Target, sporulation initiation factor: MEKRIREELFNLGILSNRKGYAYIVDIMSNLDSALAIDGEIKKVAEKYGKSKDSIGSAVRNAVKTANHSLEVWKNYDCLTIKGFLTTMYYRTREESANE

Starting binder: MKKIIEALEDAIFEAEDQASNYEYRLIQGKLDKAAEKRTRSKVKDLDGVIKELKKLLAKYKRLDKEANQ

Structure prediction before any mutation:
């Protein structure tokens, strides 16, 4: 699963040297449901000794500074932080769900 | 104090959430100049709210630390 998340981030042009890159990988790697996004953000905040708002700001900045000319962005209709993560969840899980 | 700190963190996150979406609309480049100006103003207003909420959060975190002996 982590490999698919890193591939999606690469195709989005999200830079691996951004703080938000690592946060997105950790959030997405541990999700069992799109409904658990808020809970997972809190767990990642605890892991890094950060507040929830700091995680949010880092993700916002990583998305903002990405290369939005890349084709994968056409699949992302809503770029609230939670909307972005939700879209990535379904894209990375639905492609892996081969049934 | 824990509940109000959590509420402030949630409010900041929601403001970041909305600002991110407005920024995306600017990045898409599909807005006319009037809509672009309004959207940039919305992001600026949200970033101002975020800044003020972060000041309150720092205040309440400090008060909570001082009250928690």
């Amino acid at each position: 699963m982590e490999k698919r998340i890193r591939e999606e981030l690469f195709n989005l042009g999200i830079l691996s040297n951004r703080k938000g890159y690592a946060y997105i990988v950790d959030i997405m790697s541990n999700l069992d449901s799109a409904l658990a996004i808020d809970g997972e953000i809190k767990k990642v905040a605890e892991k890094y000794g950060k507040s929830k708002d700091s995680i949010g700001s880092a993700v916002r900045n990583a998305v903002k500074t990405a290369n939005h000319s890349l084709e994968v962005w056409k699949n992302y209709d809503c770029l609230t932080i939670k909307g972005f993560l939700t879209t990535m969840y379904y894209r990375t899980r639905e492609e892996s769900a081969n049934e | 104090m824990k509940k109000i700190i959590e509420a402030l963190e949630d409010a900041i996150f929601e403001a970041e959430d909305q600002a991110s979406n407005y920024e995306y609309r600017l990045i898409q480049g599909k807005l006319d100049k009037a809509a672009e100006k309004r959207t940039r103003s919305k992001v600026k207003d949200l970033d101002g709210v975020i800044k003020e909420l972060k000041k309150l959060l720092a205040k309440y975190k400090r008060l909570d630390k001082e009250a928690n002996q």

All structures here are computed, and the effect of each replacement is inferred from those models rather than measured.

## Design 1

The starting binder is the first incumbent, or best design so far. Its D10, on helix 1, forms a salt bridge with target K52. Is predicted binding increased, decreased or unchanged by D10Y?

Prediction: Greatly decreased. The variant has no reliable placement on the target. Tyrosine is bulky and uncharged, so it probably forfeits the attraction to the lysine.

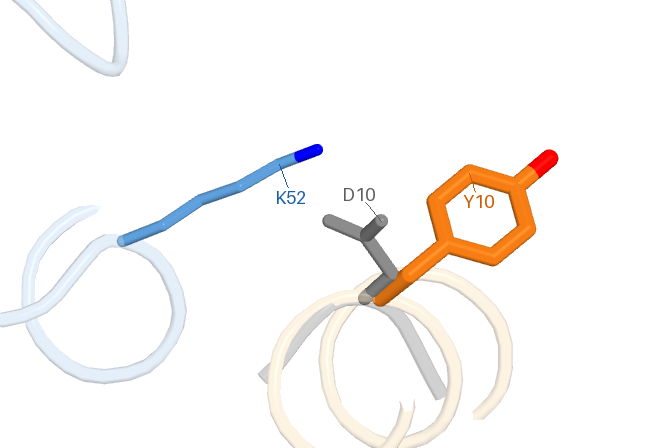
D10Y overlaid on the incumbent's pose near target K52, with the old side chain gray, the new one orange and target residues blue. Throughout, dashed lines are the polar contacts of just the one model drawn; the text follows the consensus of the predictions, so the two can differ.

## Design 2

On binder helix 1, F13 nestles among target I41, K52, G56, I81 and K82, while I27 rests against target H68. Tighter or looser predicted binding after F13Y+I27Y?

Prediction: Looser. The pose becomes uncertain. A hydroxyl may suit the largely nonpolar pocket around F13 poorly, or a ring may crowd H68; the two effects cannot be separated.

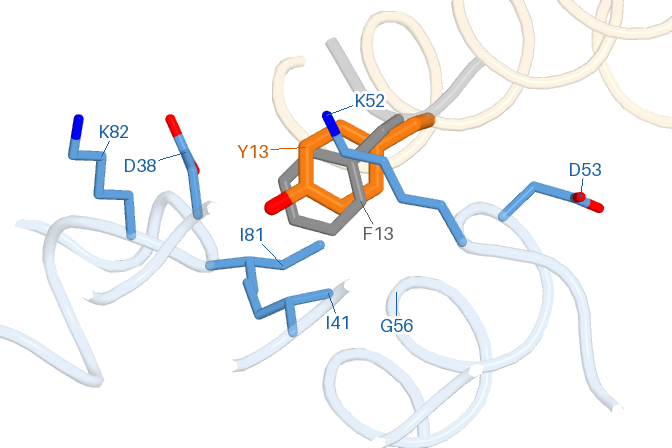
F13Y with target I41, K52, G56, I81 and K82.

## Design 3

Binder D17 touches target T80 and hydrogen-bonds to the backbone of I81 and K82. Binder Y24 contacts target H68 and L79 and hydrogen-bonds to the backbone of W73 and Y76. Rate D17F+Y24T in the model: helps, hurts or neutral?

Prediction: Hurts badly. No dependable pose emerges. Phenylalanine cannot accept hydrogen bonds, and threonine lacks tyrosine's reach, so either could contribute.

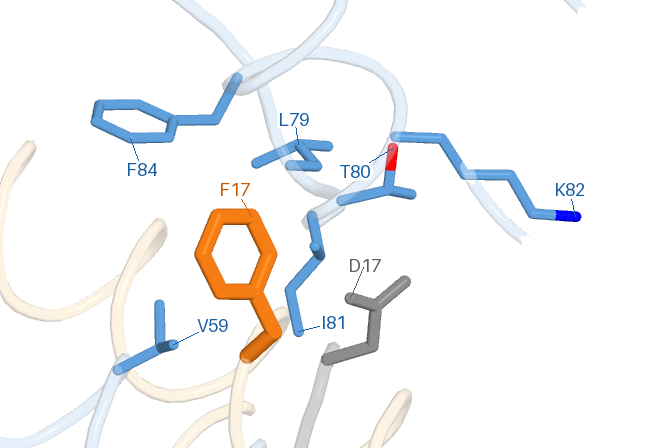
D17F beside target L79, T80, I81 and K82.

## Design 4

Binder E16 lies against target S57 and forms a salt bridge with R60; its neighbor D17 holds the target backbone at I81 and K82. Might E16D+D17M be expected to bind more poorly?

Prediction: Yes, poorer binding is expected. The new contacts are uncertain. E16D keeps its charge while D17M discards a carboxylate, making methionine the likelier, though unproven, cause.

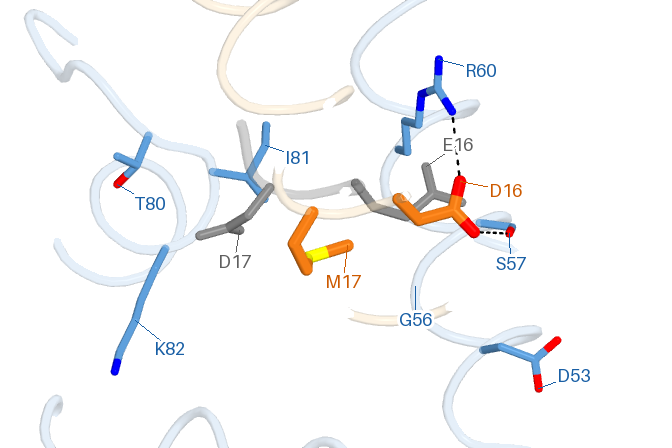
E16D+D17M with target S57, R60, T80, I81 and K82.

## Design 5

Binder F13 fills the pocket by target I41 and I81, and binder Y24 sits against target H68 and L79. Is predicted binding lower or higher after F13M+Y24P?

Prediction: Lower. The model cannot settle on a complex. Flexible methionine may fill the pocket less well than a flat ring, and proline may distort helix 1.

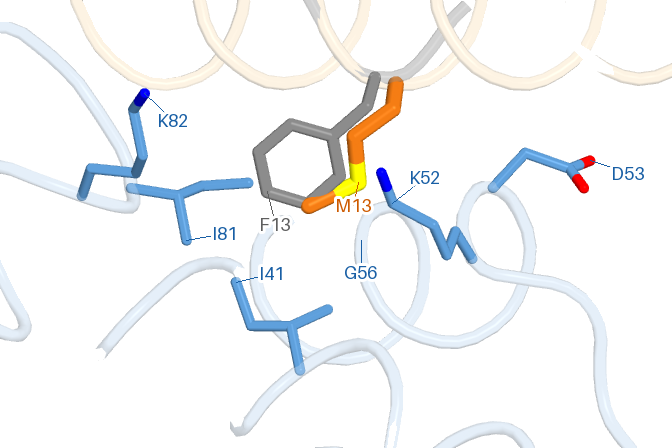
F13M among target I41, K52, G56, I81 and K82.

## Design 6

Binder D17, midway along helix 1, hydrogen-bonds to the backbone of target I81 and K82. Classify the predicted effect of D17L on binding as increased, decreased or unchanged.

Prediction: Sharply decreased. The binder's placement is unreliable. Leucine resembles aspartate in shape but offers no partner to backbone NH groups, suggesting that this site needs polar chemistry.

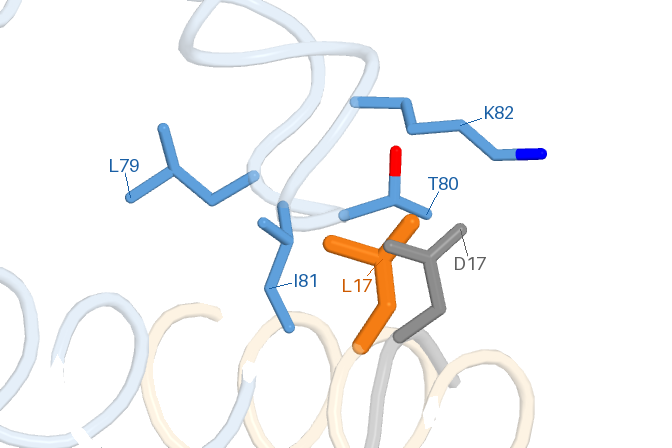
D17L superimposed on the incumbent's pose near target T80, I81 and K82.

## Design 7

Binder E9 touches target S51 and lies near the similarly charged D53. Binder E23 forms salt bridges with target R60 and K64. Should E9A+E23R give tighter or looser binding?

Prediction: Much looser. No trustworthy pose remains. Arginine facing two positive residues probably brings repulsion that outweighs any relief near D53, though losing the S51 contact may also matter.

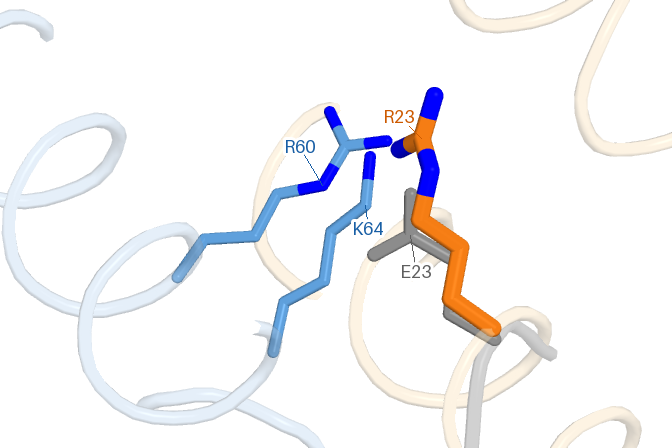
E23R overlaid on the incumbent's pose beside target R60 and K64.

## Design 8

Binder I12 leans on target D53, and binder D47 reaches from helix 2 to pair with target R60. Is I12V+D47E predicted to help, hurt or be neutral?

Prediction: Hurts. Both replacements are conservative, yet the pose is in doubt. Valine may fall short of D53, or the longer glutamate may meet R60 awkwardly.

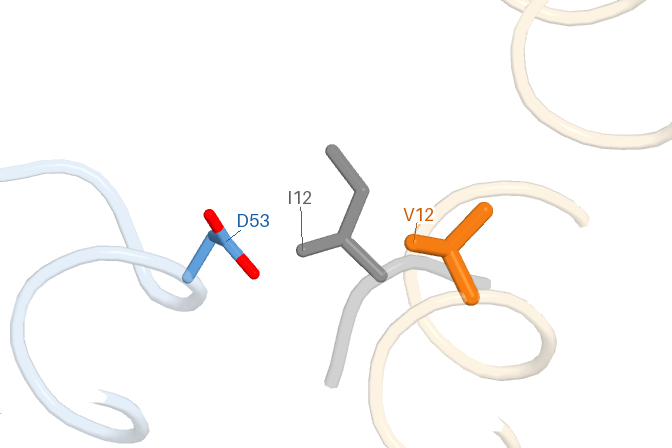
I12V next to target D53.

## Design 9

Binder Y24 touches target H68 and L79 and hydrogen-bonds to the backbone of W73 and Y76. Binder I50, on helix 2, only grazes target R60. Might Y24V+I50W be expected to bind more poorly?

Prediction: No; it should bind better, and it becomes the incumbent. V24 keeps only the L79 contact, and W50 still just brushes R60. Elsewhere, binder D17 gains contact with target K82, binder I27 meets target K64, and binder Q28 hydrogen-bonds to target H68. A smaller residue at 24 may let the helix settle closer, but neither replacement can be credited alone.

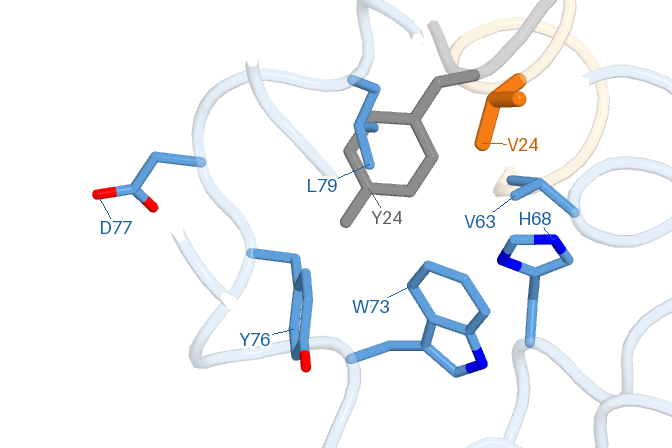
Y24V with target H68, W73, Y76 and L79.

## Design 10

In the incumbent, which now carries Y24V+I50W, D47 still forms a salt bridge with target R60. Is modelled binding lower or higher after D47S?

Prediction: Lower. S47 makes no lasting contact with the target. Binder F13 and D17 pick up contacts with R60, but F13 loses target I41 and K82, binder I12 loses target D53, and binder E16 comes near that acidic residue. The salt bridge may help keep helix 1 properly seated.

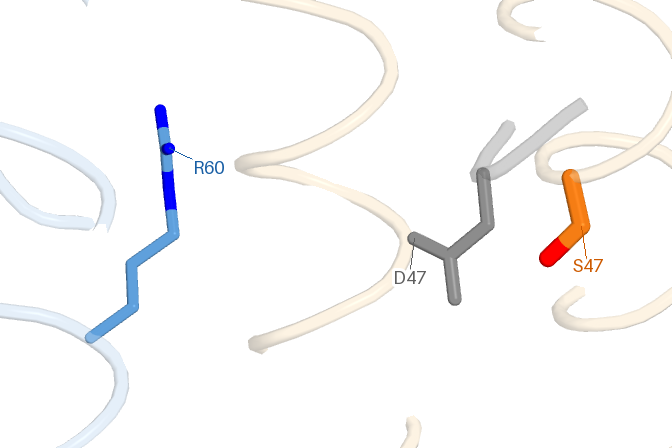
D47S near target R60.

## Design 11

Binder E14 pairs with target K82 but sits near acidic D38, and binder E23 pairs with target R60 and K64. Is expected binding increased, decreased or unchanged by E14T+E23R?

Prediction: Greatly decreased. The model finds no convincing placement. Both designs containing E23R fare badly, which fits charge repulsion, although threonine also gives up the K82 salt bridge.

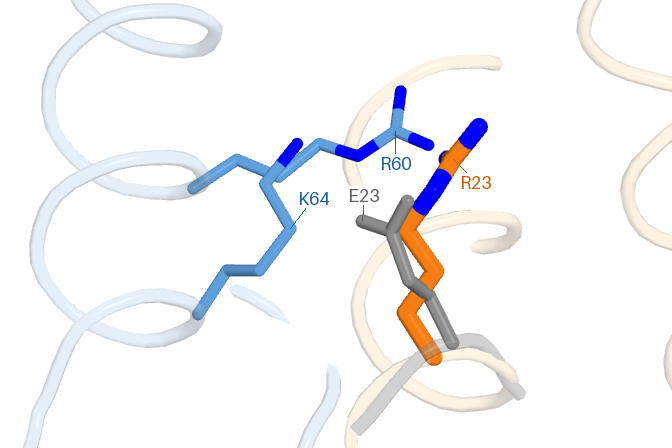
E23R superimposed on the incumbent's pose with target R60 and K64.

## Design 12

Binder L57, on helix 2, makes only glancing contact with target D53. Tighter or looser predicted binding after L57S?

Prediction: Tighter, so L57S joins the incumbent. The serine has no persistent target contact, and the contacts do not explain the gain. Removing a greasy side chain beside an acidic residue is one possibility.

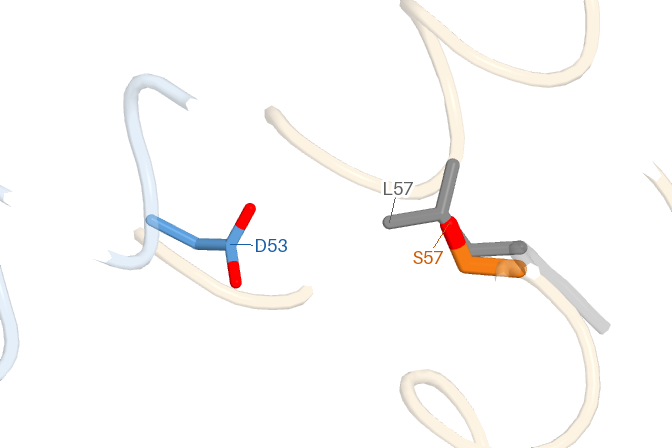
L57S near target D53.

## Design 13

Binder F13 is surrounded by target I41, K52, D53, G56, I81 and K82. Rate the predicted effect of F13R: helps, hurts or neutral?

Prediction: Hurts severely. The pose is no longer credible. Despite nearby D53, arginine would put positive charge among two isoleucines and two lysines, where a nonpolar ring probably fits far better.

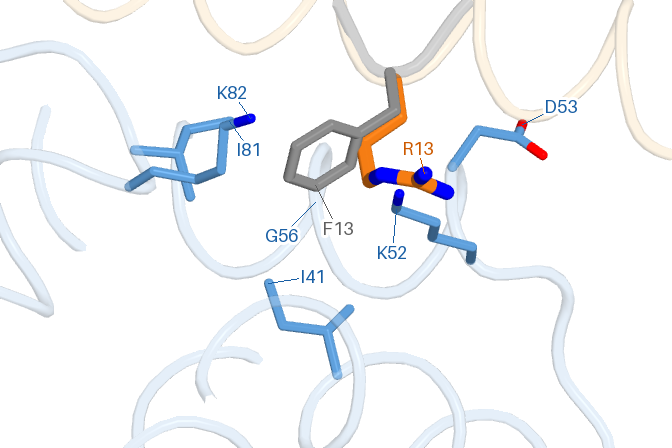
F13R overlaid on the incumbent's pose among target I41, K52, D53, I81 and K82.

## Design 14

Binder D17 touches target T80 and I81 and hydrogen-bonds to the backbone of I81 and K82. Binder V24 rests on target L79. Might D17E+V24M be expected to bind more poorly?

Prediction: Yes, much poorer binding is expected. Yet E17 keeps the hydrogen bonds and also presses on K82, M24 adds target V63 and K64, and binder E16 packs against target R60. These contacts do not account for the drop, though either longer side chain could strain the fit.

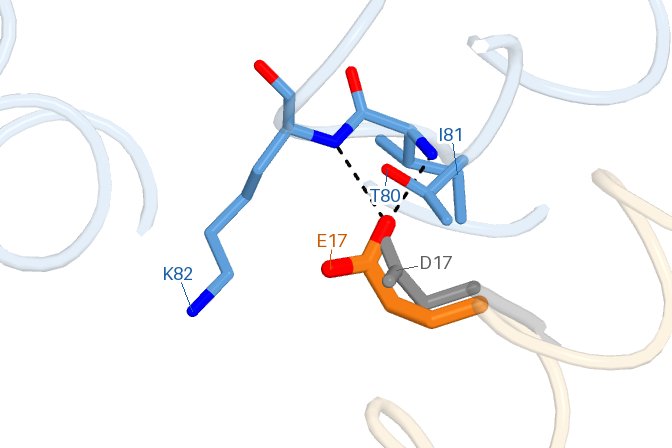
D17E with target T80, I81 and K82.

## Design 15

Binder I27, late in helix 1, touches target K64 and H68. Is predicted binding lower or higher after I27L?

Prediction: Much lower. L27 keeps K64 but loses H68, and distant binder E9 loses target S51. Isoleucine branches closer to the backbone than leucine, and that shape may be what supports the H68 contact.

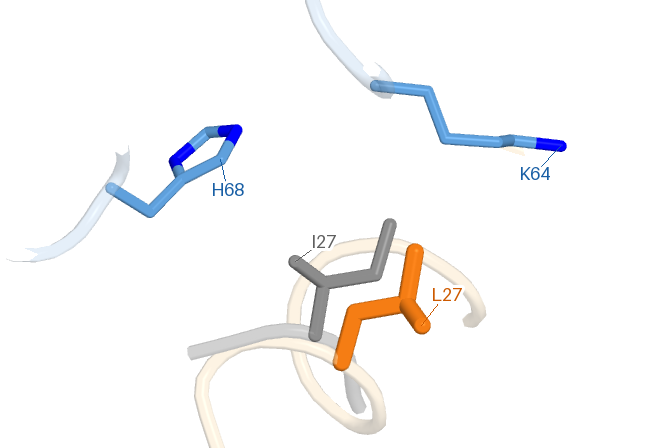
I27L beside target K64 and H68.

## Design 16

Binder D10 pairs with target K52. Binder E16 touches and hydrogen-bonds to target S57 and forms a salt bridge with R60. Classify predicted binding after D10E+E16D as increased, decreased or unchanged.

Prediction: Increased, and both replacements are kept. E10 lies against K52 and forms salt bridges with both it and target K42. D16 retains the old interactions while packing against R60, and binder E9 now touches target D53. Adjusting length while preserving charge may improve the fit, though the individual contributions are unknown.

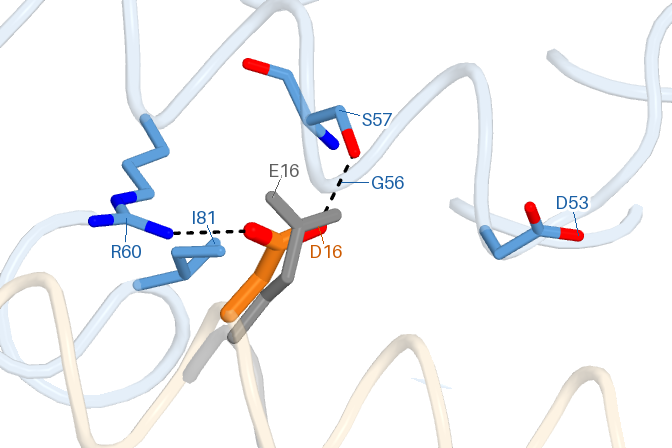
E16D with target D53, S57 and R60.

## What the target wants

The best design overall combines D10E+E16D+Y24V+I50W+L57S, has a confidently modelled interface, and is predicted to bind far better than the start.

Final binder: MKKIIEALEEAIFEADDQASNYEVRLIQGKLDKAAEKRTRSKVKDLDGVWKELKKLSAKYKRLDKEANQ

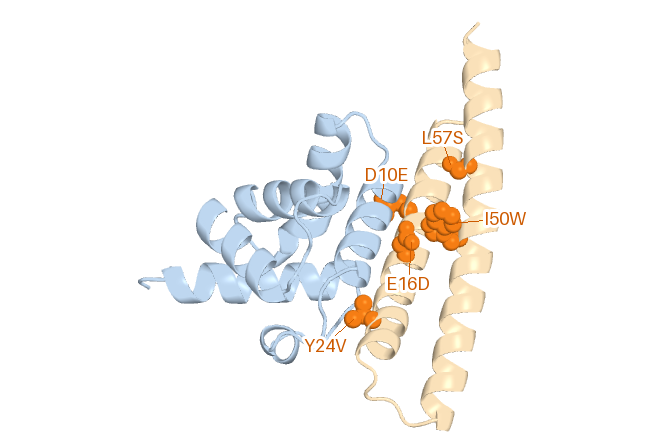
The final complex, with the target pale blue, the binder pale orange and side chains that differ from the start as orange spheres.

Binder helix 1 carries most of the interface. The predictions favor phenylalanine at 13 in the pocket by target I41 and I81, aspartate at 17 against the backbone of target I81 and K82, and isoleucine at 27 against target H68. Binder S20 and N21 hydrogen-bond to the backbone of target L79, though neither is varied here.

Around this core, the models favor acids facing the target's positive residues: binder E10 for K42 and K52, E14 for K82, D16 and D47 for R60, and E23 for R60 and K64. They also favor serine over leucine at binder position 57, and valine at 24 together with tryptophan at 50.

The predictions argue against arginine at binder position 13 or 23, nonpolar residues at 17, and losing the charge at 10 or 47. Even conservative replacements call for care, since length and branching appear to matter, and extra contacts do not guarantee better predicted binding.